# Side-chain swaps in an antibody against a bacterial cold-shock protein

The target, a bacterial cold-shock protein (residues unprefixed): MHIGQVIWFNDSKGYGLIETDTGQTVFVHYSSIQSDGFRSLRQGQKVEFDLYEDEAKGYLARNVISC

The starting antibody Fv (heavy chain H: and light chain L:, each numbered sequentially): VH: QVQLQESGAEVMKPGASVKISCKATGYSAEYSLSEWMKQRPGGGLEYIGEIMFEDGRTYYNEKFKGKATFTADTSSNTAYMQLSSLTSEDSAVYYCARKYAIMQYWGQGTTLTVSS VL: DIELTQSPATLSVTPGDSVSLSCRASQSILNILHWYQQKSHEPPRLLIKYASTLDSGIPSRFSGSGSGTDFTLSINSVETEDFGMYFCGQPYTSPSTFGGGTKLEIK

In silico complex, binder last:
Amino acid sequence: MHIGQVIWFNDSKGYGLIETDTGQTVFVHYSSIQSDGFRSLRQGQKVEFDLYEDEAKGYLARNVISC
Amino acid sequence: QVQLQESGAEVMKPGASVKISCKATGYSAEYSLSEWMKQRPGGGLEYIGEIMFEDGRTYYNEKFKGKATFTADTSSNTAYMQLSSLTSEDSAVYYCARKYAIMQYWGQGTTLTVSS
Amino acid sequence: DIELTQSPATLSVTPGDSVSLSCRASQSILNILHWYQQKSHEPPRLLIKYASTLDSGIPSRFSGSGSGTDFTLSINSVETEDFGMYFCGQPYTSPSTFGGGTKLEIK
């Protein structure tokens, strides 16, 4: 489980970027957001998530939860 | 090694439809985003839109709504773009790309020529 | 749509010169700007992501700077392989857009 802050999130495309507290940039798609309502994030929002590293895709977030 | 292989060049008549494919190797299809661009001769790049594998969610640039239709086949790791009602304005090179808006990986391009 | 304006349209230089290419956004896009190189008959190639981060394998003579609306791609000591087209692109707002390009050509 990792902690990060949302750099930006594009509601029209349903994806954005998170920066971890260790400086990594992590991609988040709306389908990875755990929410009872609209799956979106706000710039500056703190989140917890599972970090996945893929050689081709880079860092990806899963199970993203608002803190 | 990531490779995106597009289908071959096409010569089409006005009013026809064409379907361009883009198969990835070395980049898995799971929750993958495939993006599509148009480039006319001597011109810049235009973003057409994108499709997310697995859930099939699409986004189309308004300029291309009704012109382009995206589909994807997760099992073959292949994305498709169909262009309908072709005119000479559709003559261009079409690219697919992967990696979540960064567009780090590009297909080789598909040249479409629409002529009578 | 966010307009990206690149200048100059053409930049004629001798190998060994240092150059800067400009990309200006019509509104703030934070640092969500990428730079691409395109040689004749080839697809674009990612050079710089997020305004300033070099992609893997890109020579250190390339650098990027800027945020908000004004962005710069710099090439320190241009080599013959660097001639071609350079595009900026933004995926910050929908639709994604690209600049019109700067042609870097031999003087």

All structures and effects described here are computed, and none was measured experimentally.

## Trial 1

What happens when H:S28N, H:E50D and L:S96G are made together?

Result: A large predicted loss. H:Ser28 had hydrogen-bonded to the target's Lys57, and H:Glu50 lay against Lys13 and Tyr15. The variant cannot be placed reliably, so the cause stays unclear.

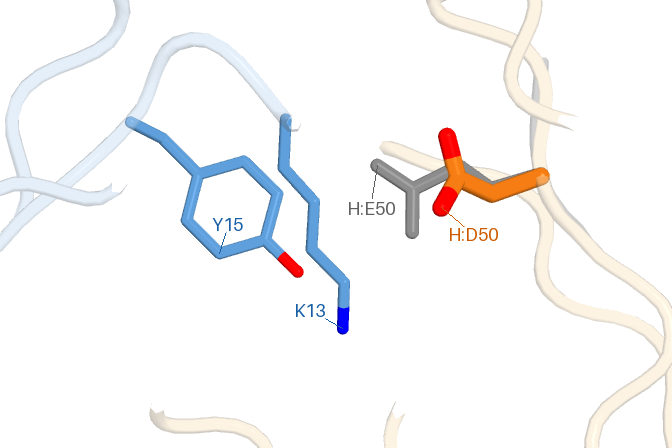
H:E50D near Lys13 and Tyr15, overlaid on the earlier pose, with the old side chain gray, the new orange and target residues blue. Only one of the repeated predictions is pictured each time, with dashes for its possible hydrogen bonds; a bond that most other predictions lack is treated as absent in the text.

## Trial 2

How does an aromatic ring fare in CDR-H1, with H:L33F?

Result: Predicted binding is reduced. Phenylalanine touches Tyr15 as leucine did, but despite new contacts elsewhere, H:Ser28 loses its backbone hydrogen bond to Lys57. The extra bulk may displace the loop.

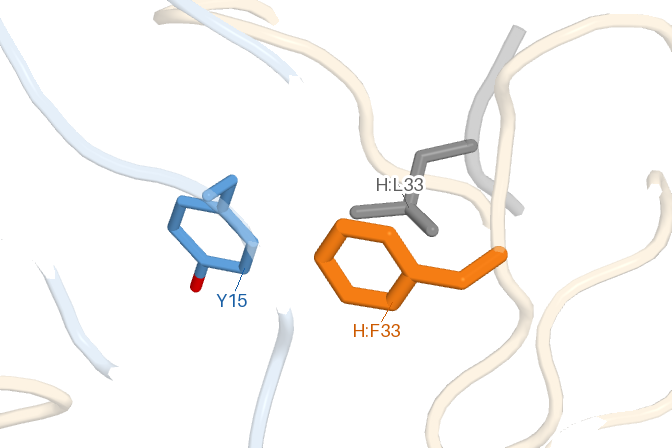
H:L33F beside Tyr15.

## Trial 3

What does H:K99V do in CDR-H3?

Result: Predicted affinity rises, and this becomes the parent sequence. The lysine lay against Lys57, another positive residue, whereas valine rests on Tyr15 in a shifted pose. Trading like-charge proximity for nonpolar contact probably helps.

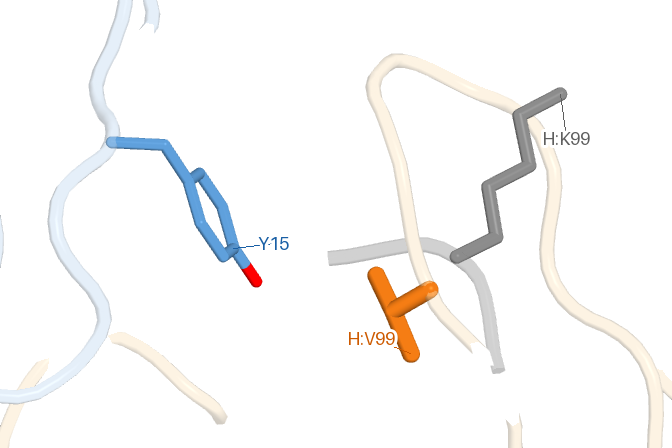
H:K99V beside Tyr15, with the old binder overlaid on the new pose.

## Trial 4

What follows from pairing H:E50M in CDR-H2 with H:Y100L in CDR-H3?

Result: The modelled interface deteriorates sharply. Methionine still touches Lys13 but gives up glutamate's salt bridge and hydrogen bonds to Ser12 and Lys13. Leucine meets Phe27 instead of His29 and Lys57. Losing polar partners for Lys13 may be costly, though neither swap is isolated.

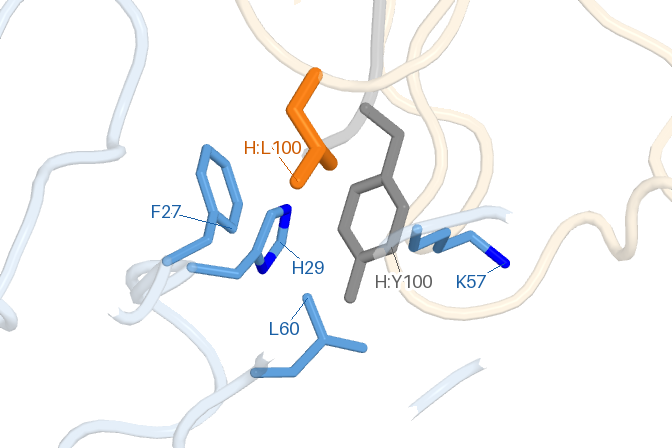
H:Y100L among Phe27, His29, Lys57 and Leu60.

## Trial 5

How does CDR-H3 respond to H:A101G, H:I102L and H:M103N?

Result: A predicted gain, and all three join the parent sequence. Glycine largely withdraws from Phe27 and Lys57, while H:Leu102 takes up Phe27 and forms a backbone-to-backbone hydrogen bond with Lys57. H:Asn103 replaces methionine's packing with a hydrogen bond to the Ala56 backbone. Together they may seat the loop better.

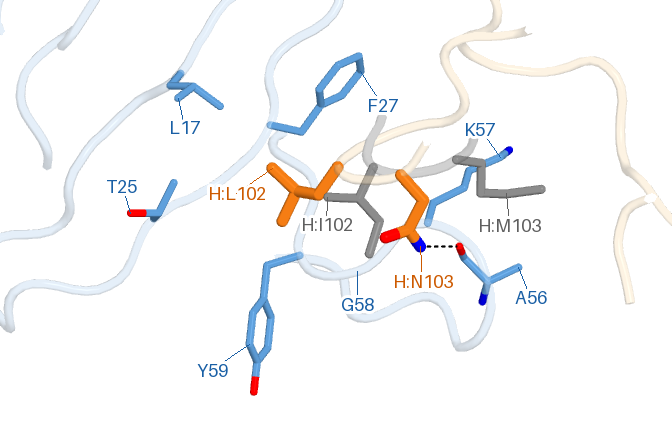
H:I102L and H:M103N near Phe27, Ala56 and Lys57.

## Trial 6

What comes of H:S32A and L:L30P, one in each chain's first CDR?

Result: Predicted affinity falls. Alanine loses serine's faint contact with His29, and proline only grazes Gln43, which leucine pressed against. Hydrogen bonds from H:Glu30 to Lys57 and H:Tyr47 to Lys13 also disappear, suggesting wider loop movement.

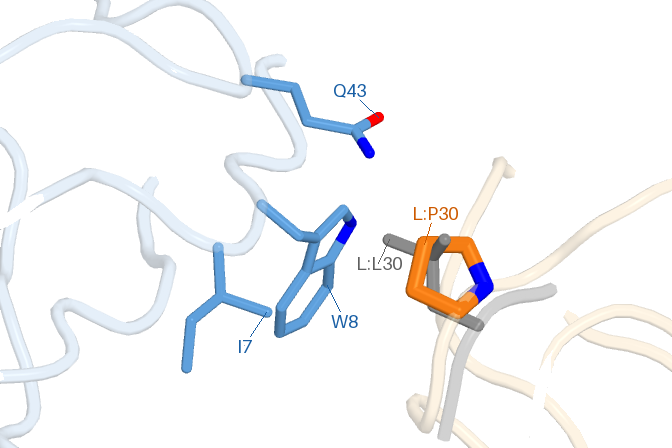
L:L30P near Ile7, Trp8 and Gln43.

## Trial 7

What about H:M52E in CDR-H2 together with H:Y100A?

Result: The modelled interface improves, and both swaps enter the parent sequence. Methionine touched Lys13, Gly14 and Tyr30; glutamate keeps Tyr30 and hydrogen-bonds to His29. Alanine relinquishes most of tyrosine's contact with Ala56 and Lys57, while H:Tyr27 and H:Ser28 engage Lys57. Either the polar bond or the freed space could be responsible.

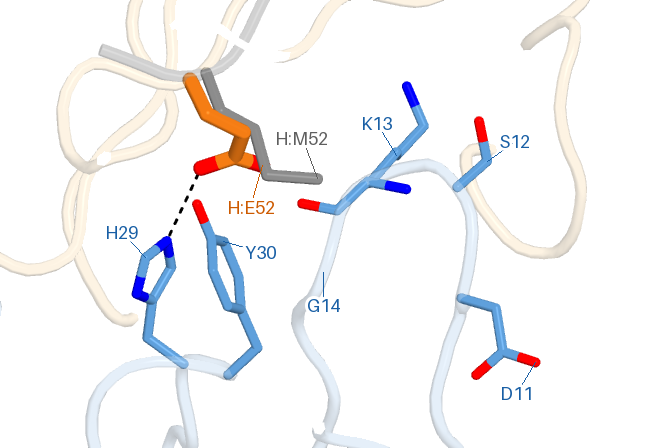
H:M52E near Lys13, His29 and Tyr30.

## Trial 8

How do H:G26F and H:L33K affect CDR-H1?

Result: Predicted binding is greatly reduced. Phenylalanine finds no lasting partner where glycine brushed Ala56. The new lysine replaces leucine's packing on Lys13 and Tyr15 with a positive charge beside Lys13, which loses hydrogen bonds to H:Tyr47 and H:Glu50. Repulsion is a plausible contributor.

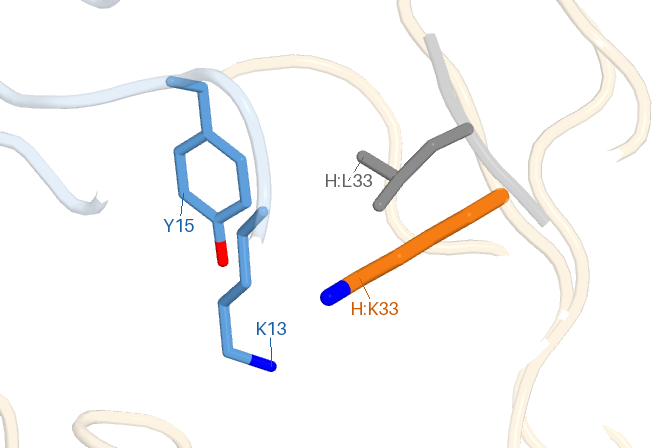
H:L33K beside Lys13 and Tyr15.

## Trial 9

What do L:I32V, L:Y50W and L:T93S do across the light-chain CDRs?

Result: Predicted binding is essentially unchanged, and the parent sequence stays. Valine preserves the contact with Trp8, tryptophan keeps Leu17 and adds Trp8, and serine skims Asn10 as threonine did. This patch seems to accept similar side chains.

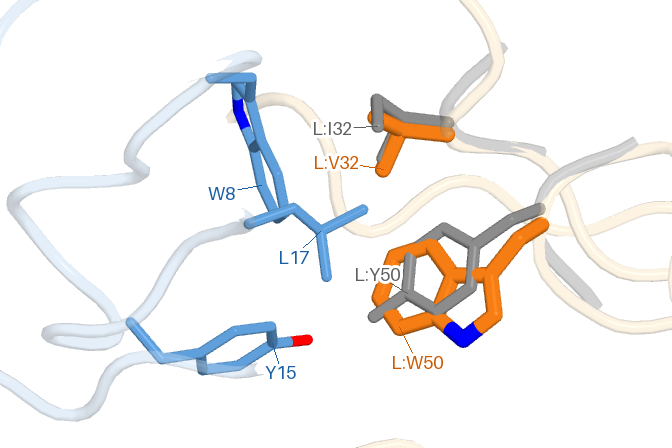
L:Y50W and L:I32V near Trp8, Tyr15 and Leu17.

## Trial 10

What does lengthening a CDR-L1 amide with L:N31Q do?

Result: Predicted affinity holds steady, and the swap is not kept. Both amides hardly reach Ile7, whose nonpolar side chain offers no hydrogen bond.

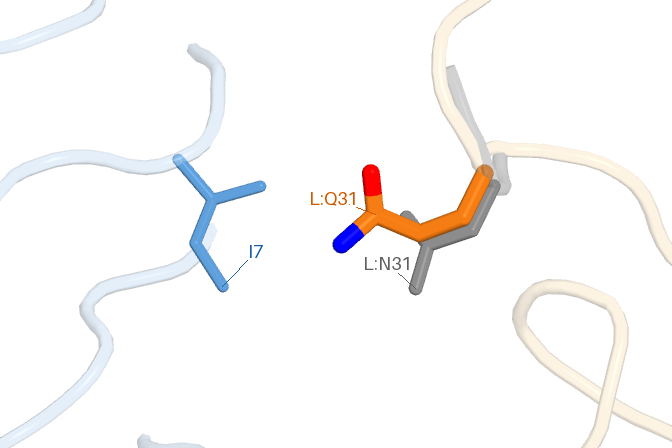
L:N31Q near Ile7.

## Trial 11

What is the combined effect of H:Y31G, H:D55G and L:S94H?

Result: A predicted loss. The glycines remove tyrosine's packing on His29 and Leu60 and aspartate's hydrogen bond to Tyr30. In CDR-L3, histidine turns faint contacts into a hydrogen bond with Ser12 and packing on Lys13, apparently too little to compensate.

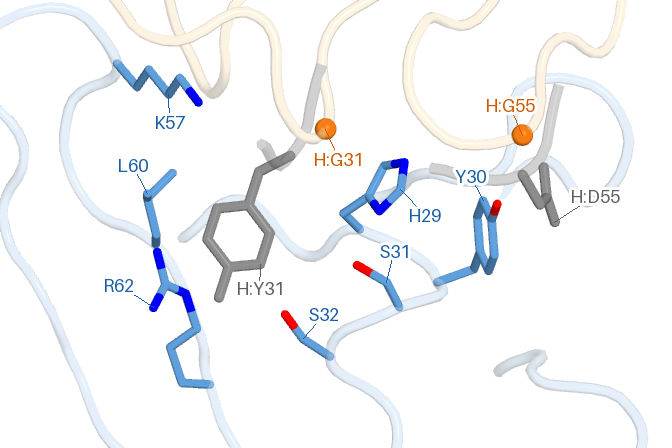
H:Y31G and H:D55G near His29, Tyr30 and Leu60.

## Trial 12

Where do H:Y31S and H:N103W take the design?

Result: Predicted affinity falls steeply. Serine keeps His29 and hydrogen-bonds to the target's Ser31, but loses Leu60. Tryptophan forfeits asparagine's bond to the Ala56 backbone and finds no stable replacement. Either loss could matter.

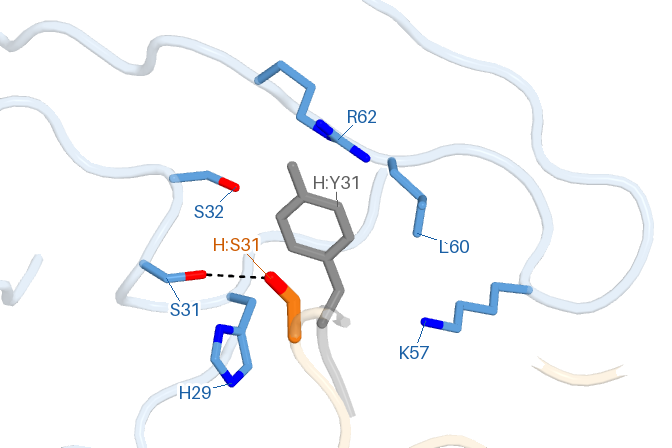
H:Y31S near the target's His29, Ser31 and Leu60.

## Trial 13

How does H:Y31I fare alongside H:G101F?

Result: The modelled interface deteriorates. Isoleucine retains His29 and Leu60, and phenylalanine spreads over Phe27, Asp54 and Lys57 through Leu60, where glycine made little contact. Yet H:Leu102 loses its backbone bond to Lys57, and H:Val99 leaves Phe27. The ring may gain contact by pushing its neighbours away.

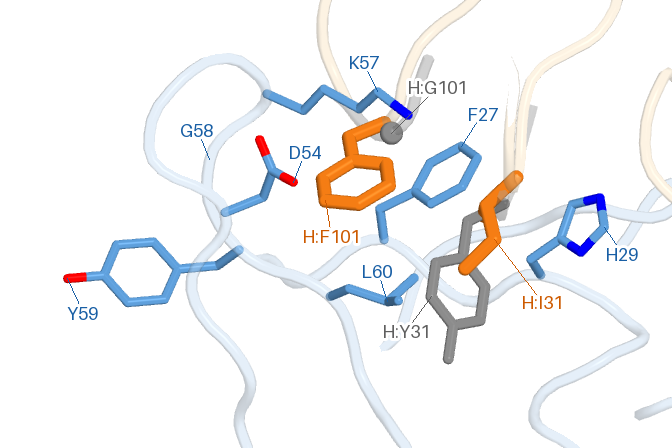
H:Y31I and H:G101F near Phe27, His29, Lys57 and Leu60.

## Trial 14

What does shortening a CDR-H1 acid with H:E30D change?

Result: Predicted binding stays level, as does the parent sequence. Aspartate keeps the backbone hydrogen bond to Lys57 and adds a salt bridge, while H:Tyr31 bonds to Arg62. These contacts do not explain the flat outcome.

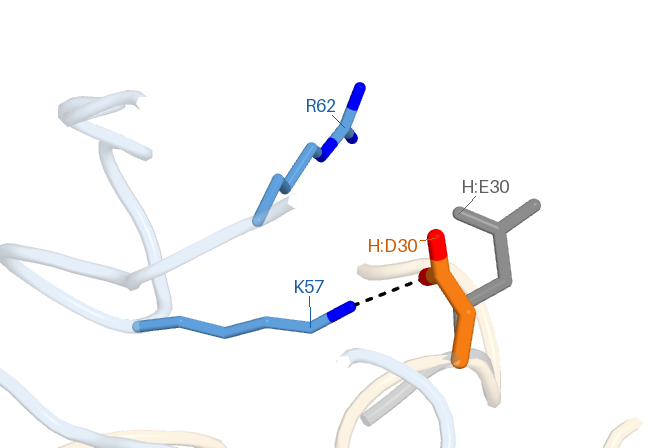
H:E30D near Lys57 and Arg62.

## Trial 15

How does CDR-H2 take H:E50Q with H:E52D?

Result: The modelled interface is about as good, and neither swap is kept. Glutamine loses the Lys13 salt bridge but stays against that residue, moving its hydrogen bond from the Lys13 backbone to that of Ser12. Aspartate bonds to Tyr30 as well as His29. The salt bridge looks dispensable, unless the other swap compensates.

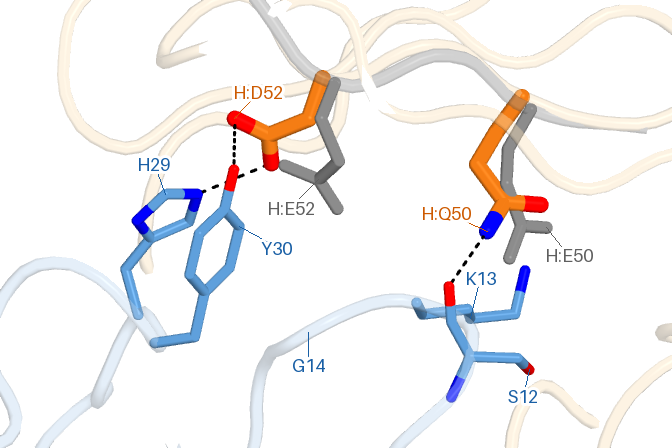
H:E52D and H:E50Q near Ser12, Lys13, His29 and Tyr30.

## Trial 16

What happens when H:L33F is paired with H:A29L?

Result: Predicted binding is reduced. H:Leu29 only brushes Lys57, like alanine, and phenylalanine keeps Lys13 and Tyr15. However, H:Glu50 loses its bond to the Lys13 backbone, and H:Glu54 and H:Asp55 stop packing on Tyr30. As in trial 2, the ring may disturb its surroundings.

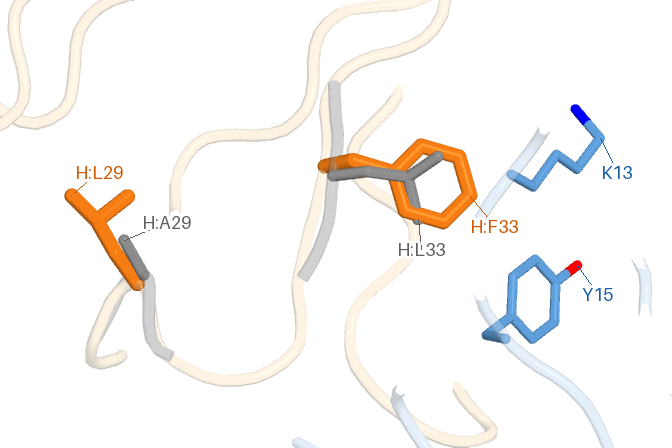
H:L33F and H:A29L, with Lys13 and Tyr15.

## Trial 17

What does reversing a charge with H:E50K do?

Result: Predicted affinity falls. Like glutamine in trial 15, lysine touches Lys13 and bonds to the Ser12 backbone without a salt bridge. H:Arg57 also loses its bond to the Asp11 backbone. The comparison suggests that positive charge here costs more than simply lacking the acid.

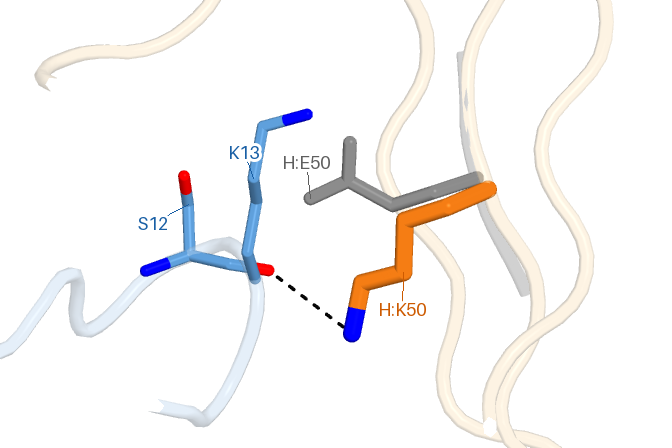
H:E50K beside Ser12 and Lys13.

## Trial 18

How do two charges in CDR-H1, H:G26R and H:Y27D, play out?

Result: Predicted binding is unchanged, and the parent sequence stands. Arginine makes no lasting contact where glycine grazed Ala56. Aspartate keeps Ala56 and exchanges tyrosine's packing on Lys57 for a salt bridge, but sits near the target's Asp54. Attraction and repulsion may cancel.

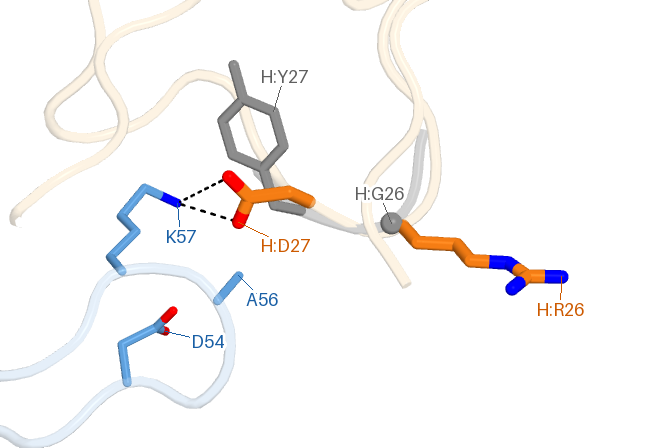
H:Y27D and H:G26R near Asp54, Ala56 and Lys57.

## What the target wants

The best design comes from trial 7 and shows a large predicted gain over the start. It carries H:M52E, H:K99V, H:Y100A, H:A101G, H:I102L and H:M103N.

Its sequence: VH: QVQLQESGAEVMKPGASVKISCKATGYSAEYSLSEWMKQRPGGGLEYIGEIEFEDGRTYYNEKFKGKATFTADTSSNTAYMQLSSLTSEDSAVYYCARVAGLNQYWGQGTTLTVSS VL: DIELTQSPATLSVTPGDSVSLSCRASQSILNILHWYQQKSHEPPRLLIKYASTLDSGIPSRFSGSGSGTDFTLSINSVETEDFGMYFCGQPYTSPSTFGGGTKLEIK

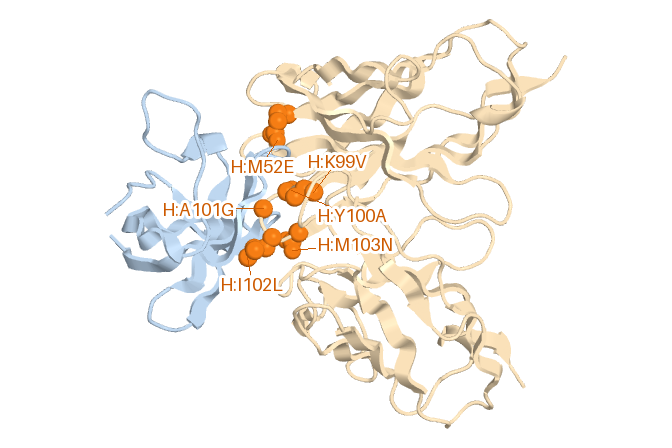
The final complex, with the target pale blue, the binder pale orange and side chains changed from the start as orange spheres.

The predictions favor acidic and polar partners around Lys13, supplied by H:Glu35, H:Tyr47, H:Glu50 and L:Ser96. They favor an acid at H:52 to hydrogen-bond with His29, with H:Asp55 bonding to Tyr30.

Tyr15 and Phe27 suit moderately sized aliphatic side chains: H:Leu33, H:Val99 and H:Leu102. Small residues at H:100 and H:101 and asparagine at H:103 accompany backbone hydrogen bonds to Ala56 and Lys57, and CDR-H1 also holds Lys57. H:Tyr31 covers His29 and Leu60; every replacement came with a predicted loss, though always alongside other swaps. The light chain meets Trp8 and Leu17 with nonpolar and aromatic side chains and tolerates conservative changes.

The predictions argue against positive charge near Lys13 or at H:99, and against a ring at H:33. With less certainty, they disfavor large rings at H:101 and H:103. Extra contacts offer little predicted benefit when they displace existing hydrogen bonds.